User: An isoleucine sits in a loop of my target, a DUF6894 domain-containing protein from Belnapia, between an arginine and a proline. How does this 64-residue minibinder meet it?

Target: MPRFFLHVRTDEDLISDPEGSELPDLISAQNEALVGLRQLVADSIRGSRIPVVQQIEIADEVGQILATVRFQDALQSLEADYRR

Starting binder: MPEELTEREKEMVEFVRRRAEESNDASPSEIWDEFKEKFNSDENEELLQREFFKVLVYLFEKSQ

Folding the sequences together gives this model.
Amino acid sequence: MPRFFLHVRTDEDLISDPEGSELPDLISAQNEALVGLRQLVADSIRGSRIPVVQQIEIADEVGQILATVRFQDALQSLEADYRR
Amino acid sequence: MPEELTEREKEMVEFVRRRAEESNDASPSEIWDEFKEKFNSDENEELLQREFFKVLVYLFEKSQ
């Protein structure tokens, strides 16, 4: 199975995913990133902090960015899916 | 959260939703800064921040 690295871009830095995840395909990695992004935002709200996560950047083993899941995708995922 | 939103809350939800749709680079902190400018006529940032969180939760619930 391919390995994807889900790096978290924040206002100040990029928090690297050092181990990655073995997932069947890029769509699976995008869904995992969407779930992770929603969790990060929920955690920030629970802690009474403005979320700092901007996006999750999905990379392959050589560091190429294959896709980006943005904060606004988490707010509009139903409408974005409808658009497809 | 109650199903009915106040007129102010409707305005806030609409603002955040449109800003998120219109921008390629809108981060939560950028939307928060613009939200503060749009709805803040005073210095009570903590109250405004709680309203912003309510809007985000509302939008997350609608997106699921």

Advisor: That is target I50, and binder W32, Q49, F52 and F53 surround it. The binder's third helix also lies along target I45, V41 and L75, while the loop after its first helix meets R70 and Q72. All structures and binding outcomes here come from computation, not measurement.

User: Taking the start as the template, does a design with F53Y and Q64V match, exceed or fall short of its binding?

Advisor: It is predicted to fall short. In the third helix, Y53 keeps the contacts with target I45, S48, R49 and I50 and adds hydrogen bonds to the S48 and R49 backbone. At the binder's tip, V64 loses a faint contact with target R38. The new bonds may not repay the cost of burying a hydroxyl, but either swap could be responsible.

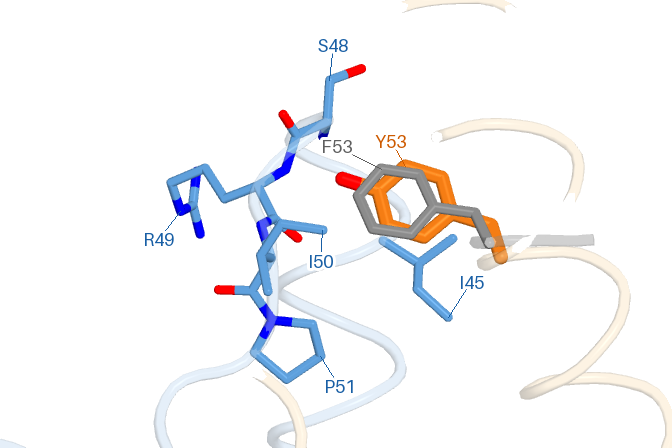
F53Y beside target I45, S48, R49, I50 and P51, with the old side chain gray, the new one orange and target residues blue. Here and below, any dashes link polar atoms that lie close in one sampled model; the description keeps to bonds found in a majority of the models.

User: Is Q49N likely to strengthen binding?

Advisor: No, it probably weakens it. Binder Q49 rests against target I50, whereas asparagine, one carbon shorter, hardly reaches it. Binder I31 also loses target F71. Reach seems to matter here.

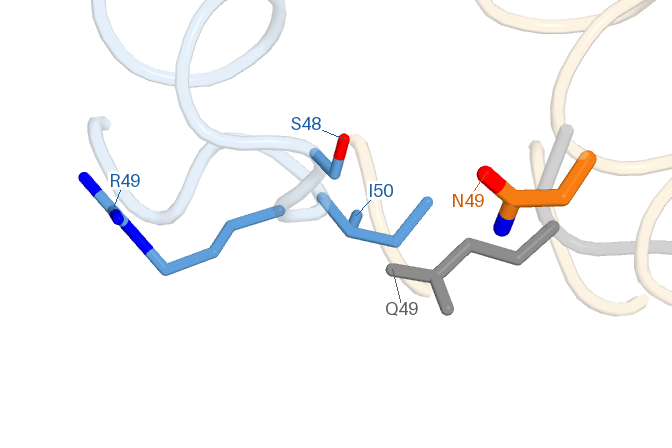
Q49N beside target S48, R49 and I50.

User: Would it bind better or worse after S27G and S63A?

Advisor: Better, the model predicts, so this becomes the template. In the loop, G27 only grazes target Q54, where serine rested. In the third helix, A63 gives up a hydrogen bond to the target A74 backbone but stays against L75, and binder F60 gains target F71. Alanine suits a helix and a greasy neighbor, though the swaps' shares can't be separated.

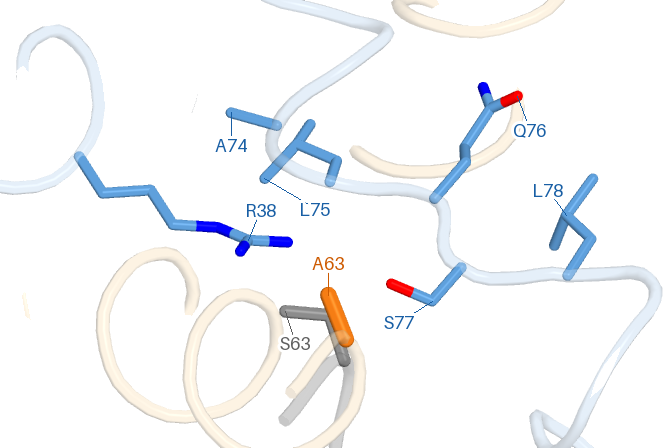
S63A beside target R38 and A74 through L78.

User: Might a design with P28L and L56A bind more poorly?

Advisor: Yes, far poorer binding is expected, with no reliable placement on the target. In the template, second-helix P28 nestles against target P51, V53 and F71, and third-helix L56 covers I45 and P51. Reshaping one and trimming the other plausibly disrupts this nonpolar center.

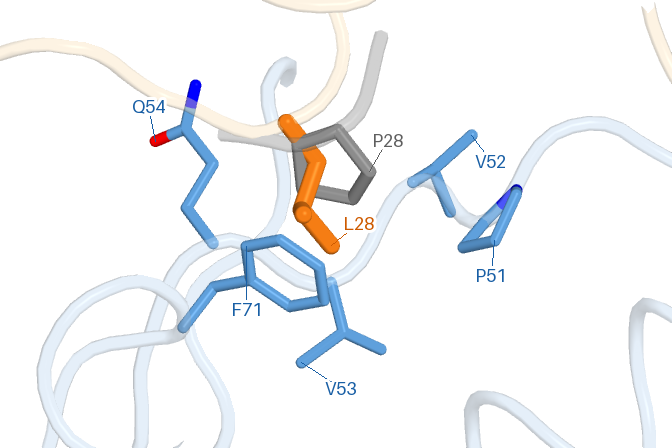
P28L beside target P51, V52, V53, Q54 and F71.

User: Does a design with S23D and F53Q retain less affinity than the template?

Advisor: Yes, less is predicted. Binder Q53 keeps target I45 and hydrogen-bonds to the R49 backbone, but lets go of S48 and I50. In the loop, D23 loses the backbone hydrogen bond that S23 makes to target Q72. Uncovering I50 is a plausible cost, though neither swap is isolated.

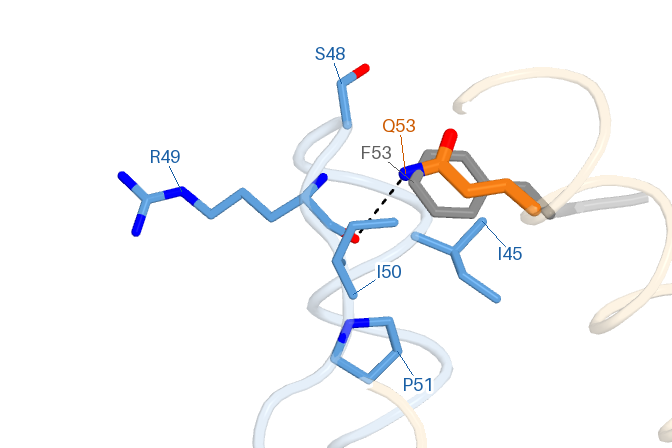
F53Q beside target I45, S48, R49, I50 and P51.

User: How does a design with D25N and F53L compare with the template?

Advisor: It should bind about equally, so the template stays. Binder L53 reaches the same target residues as phenylalanine, and loop position 25 trades glancing contacts with target R70 and Q72 for one with Q55. Position 53 apparently needs nonpolar bulk more than a ring.

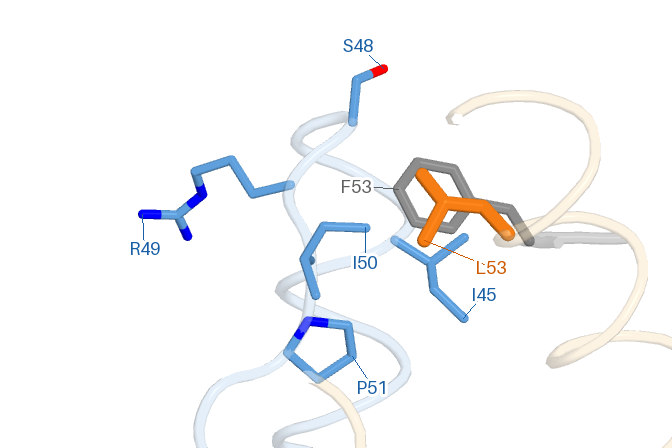
F53L beside target I45, S48, R49, I50 and P51.

User: Are A20Y and P28M likely to improve binding?

Advisor: No, they probably weaken it greatly, and the model finds no trustworthy arrangement. First-helix A20 lies close to target Q72, where tyrosine may crowd, and methionine replaces the compact, rigid proline beside target P51 and F71. Both designs that replace P28 fare badly, but each carries another swap.

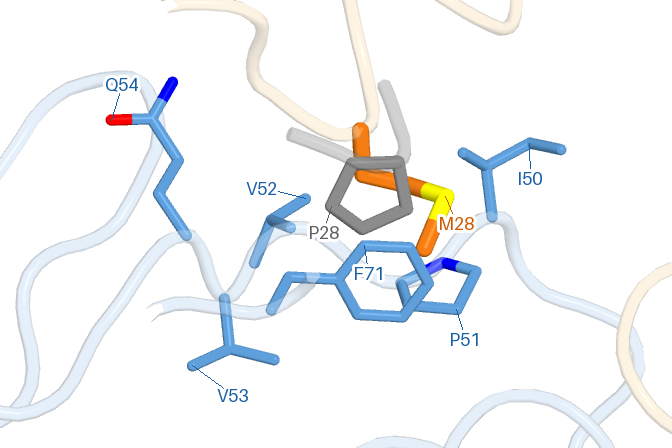
P28M beside target I50 through Q54 and F71.

User: Better or worse after F60L?

Advisor: Predicted to be better, and it is the new template. Third-helix L60 keeps target R38, V41 and L75 while releasing F71 and A74. Binder N24 gains a hydrogen bond to target Q72 as S23 loses its own. Leucine may fit this spot more comfortably than the ring, despite touching less.

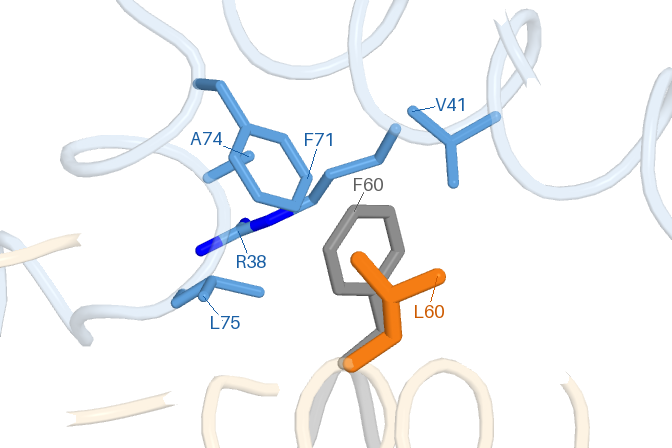
F60L beside target R38, V41, F71, A74 and L75.

User: Should I expect poorer binding from L59Y?

Advisor: Yes, much poorer in the prediction. This third-helix position meets target L75 either way, but with tyrosine, binder N24 loses its hydrogen bond to target Q72 and binder Q64 leaves R38. The larger ring may nudge the binder out of position, though the contacts hardly explain so large a drop.

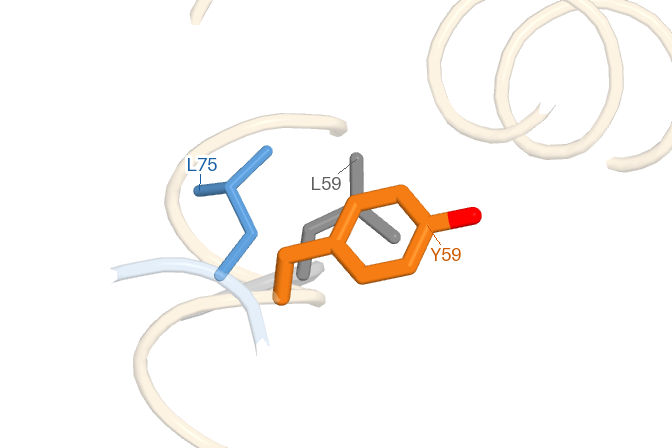
L59Y beside target L75.

User: Does the N24W design retain less affinity?

Advisor: Yes, its computed affinity is lower. Binder N24 lies against target R70 and hydrogen-bonds to Q72, while its backbone bonds to R70. Tryptophan keeps only the backbone bond, suggesting that a bulky ring suits this polar edge poorly.

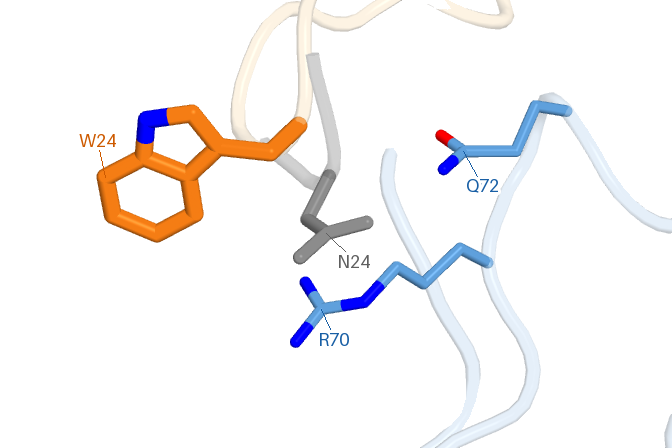
N24W beside target R70 and Q72.

User: Does a design with A20L and N24D exceed the template, match it or fall short?

Advisor: It is predicted to roughly match it, and isn't kept. Binder A20 now touches target F71, and leucine extends that to Q72 and L75. D24 keeps only the backbone bond to target R70. Here, wider coverage from the first helix brings no net benefit.

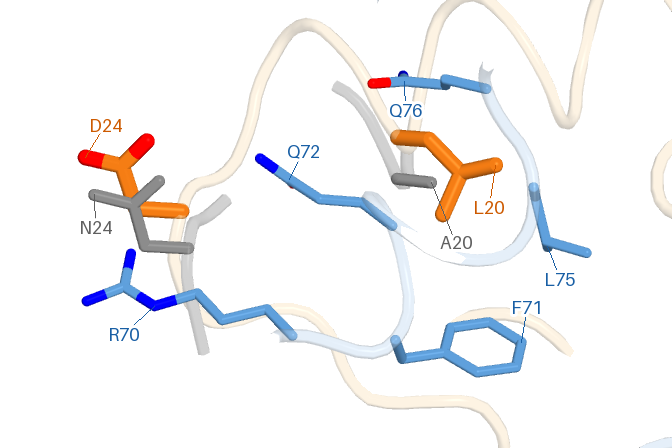
A20L and N24D beside target R70, F71, Q72, L75 and Q76.

User: Are D25N and Q49K likely to strengthen binding?

Advisor: No, they are probably neutral, leaving the template unchanged. Like glutamine, binder K49 lies against target I50 and hydrogen-bonds to the S48 backbone, while N25 stays at the fringe. Lysine's long chain appears to supply the reach that asparagine lacks at 49.

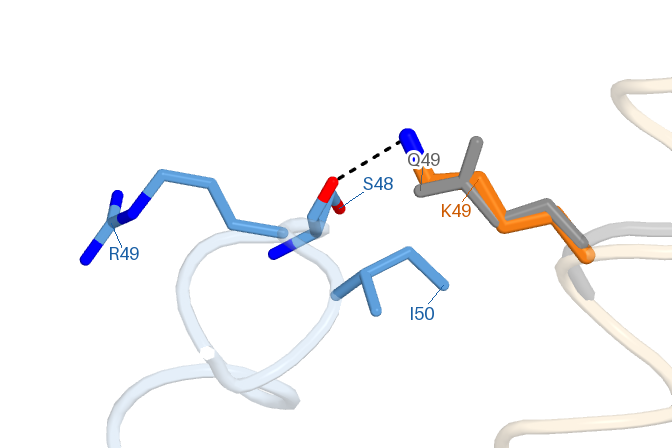
Q49K beside target S48, R49 and I50.

User: Would N24D alone bind better or worse?

Advisor: Neither, it should be similar, so it isn't adopted. Aspartate keeps the backbone bond to target R70 but loses the other contacts with R70 and Q72. Since tryptophan loses the same ones and fares worse, size or charge may be the difference.

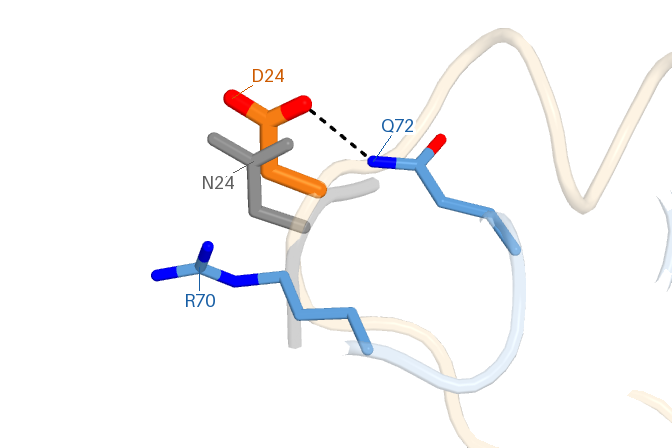
N24D beside target R70 and Q72.

User: Might E21T with F52Q bind more poorly?

Advisor: Yes, far poorer binding is expected, and the model cannot settle on a complex. First-helix E21 only brushes target Q72 and Q76, while third-helix F52 presses against I50. Losing that ring is the likelier cause, although threonine also favors helices less than glutamate does.

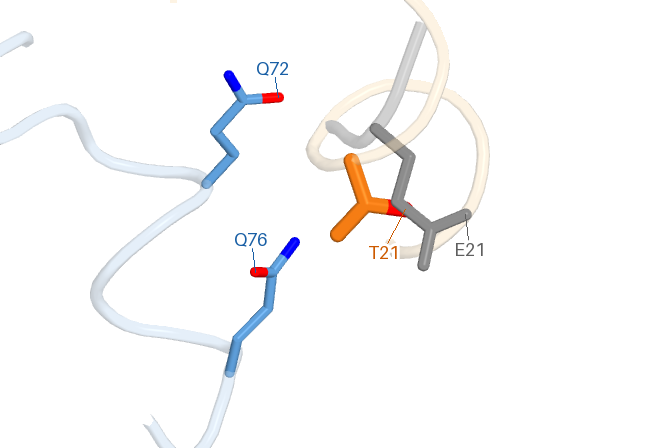
E21T beside target Q72 and Q76, with the variant laid onto the template's pose.

User: Does S29Q leave less affinity than the template has?

Advisor: No, the predicted affinity is about the same, and the template stands. Second-helix S29 hydrogen-bonds to target D11 and, backbone to backbone, to P51. Glutamine drops both and leans on I50, while the binder's 23 and 24 backbone bonds to target Q72. These changes may offset each other.

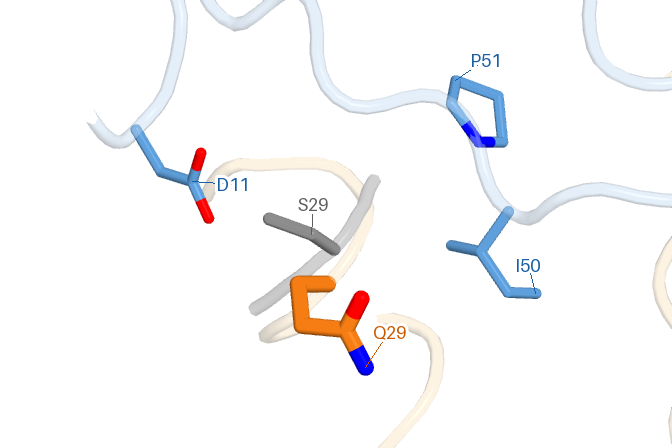
S29Q beside target D11, I50 and P51.

User: Does a design with S23D and N24D match, exceed or fall short of the template?

Advisor: It is predicted to exceed it and takes over. Binder D23 only skims target Q72, as serine does, and D24 hydrogen-bonds to Q72 but leaves R70. Since N24D alone is neutral, D23 seems to contribute, perhaps only in combination. Extra negative charge near target R70 could help, but the contacts don't establish that.

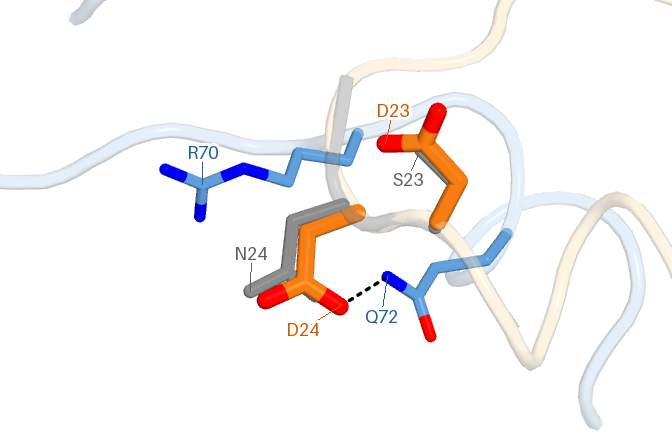
S23D and N24D beside target R70 and Q72.

User: Which design is best overall?

Advisor: That last one, carrying S23D, N24D, S27G, F60L and S63A. It is predicted to bind far better than the start, with a confidently modelled interface.

Final binder: MPEELTEREKEMVEFVRRRAEEDDDAGPSEIWDEFKEKFNSDENEELLQREFFKVLVYLLEKAQ

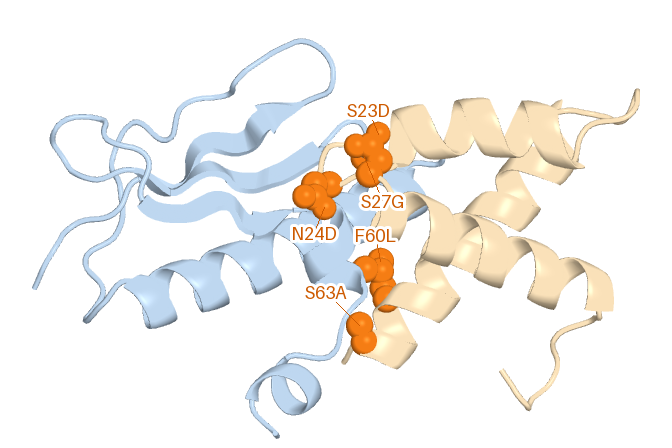
The final complex, with the target pale blue, the binder pale orange and side chains that differ from the start as orange spheres.

User: So what does this target want from a binder?

Advisor: The predictions favor a closely fitted nonpolar center. Binder W32, F52 and F53 surround target I50, L56 and V57 cover I45, and P28 and I31 meet F71. Position 53 appears to accept phenylalanine or leucine, and 49 a long side chain such as glutamine or lysine. Further along, they favor leucine at 59 against target L75 and at 60 against R38 and V41, with alanine at 63 in the best design.

At the polar edge they favor an acidic binder loop, where D24 hydrogen-bonds to target Q72 and D25 forms a salt bridge with R70. Nearby, binder E30 bonds to target Q54.

They disfavor tyrosine or phenylalanine where those leucines sit, at 59 and 60 respectively, tryptophan at 24 and asparagine at 49. Replacing P28, shrinking L56, or adding polarity at 52 or 53 also looks risky, though that evidence comes only from paired swaps.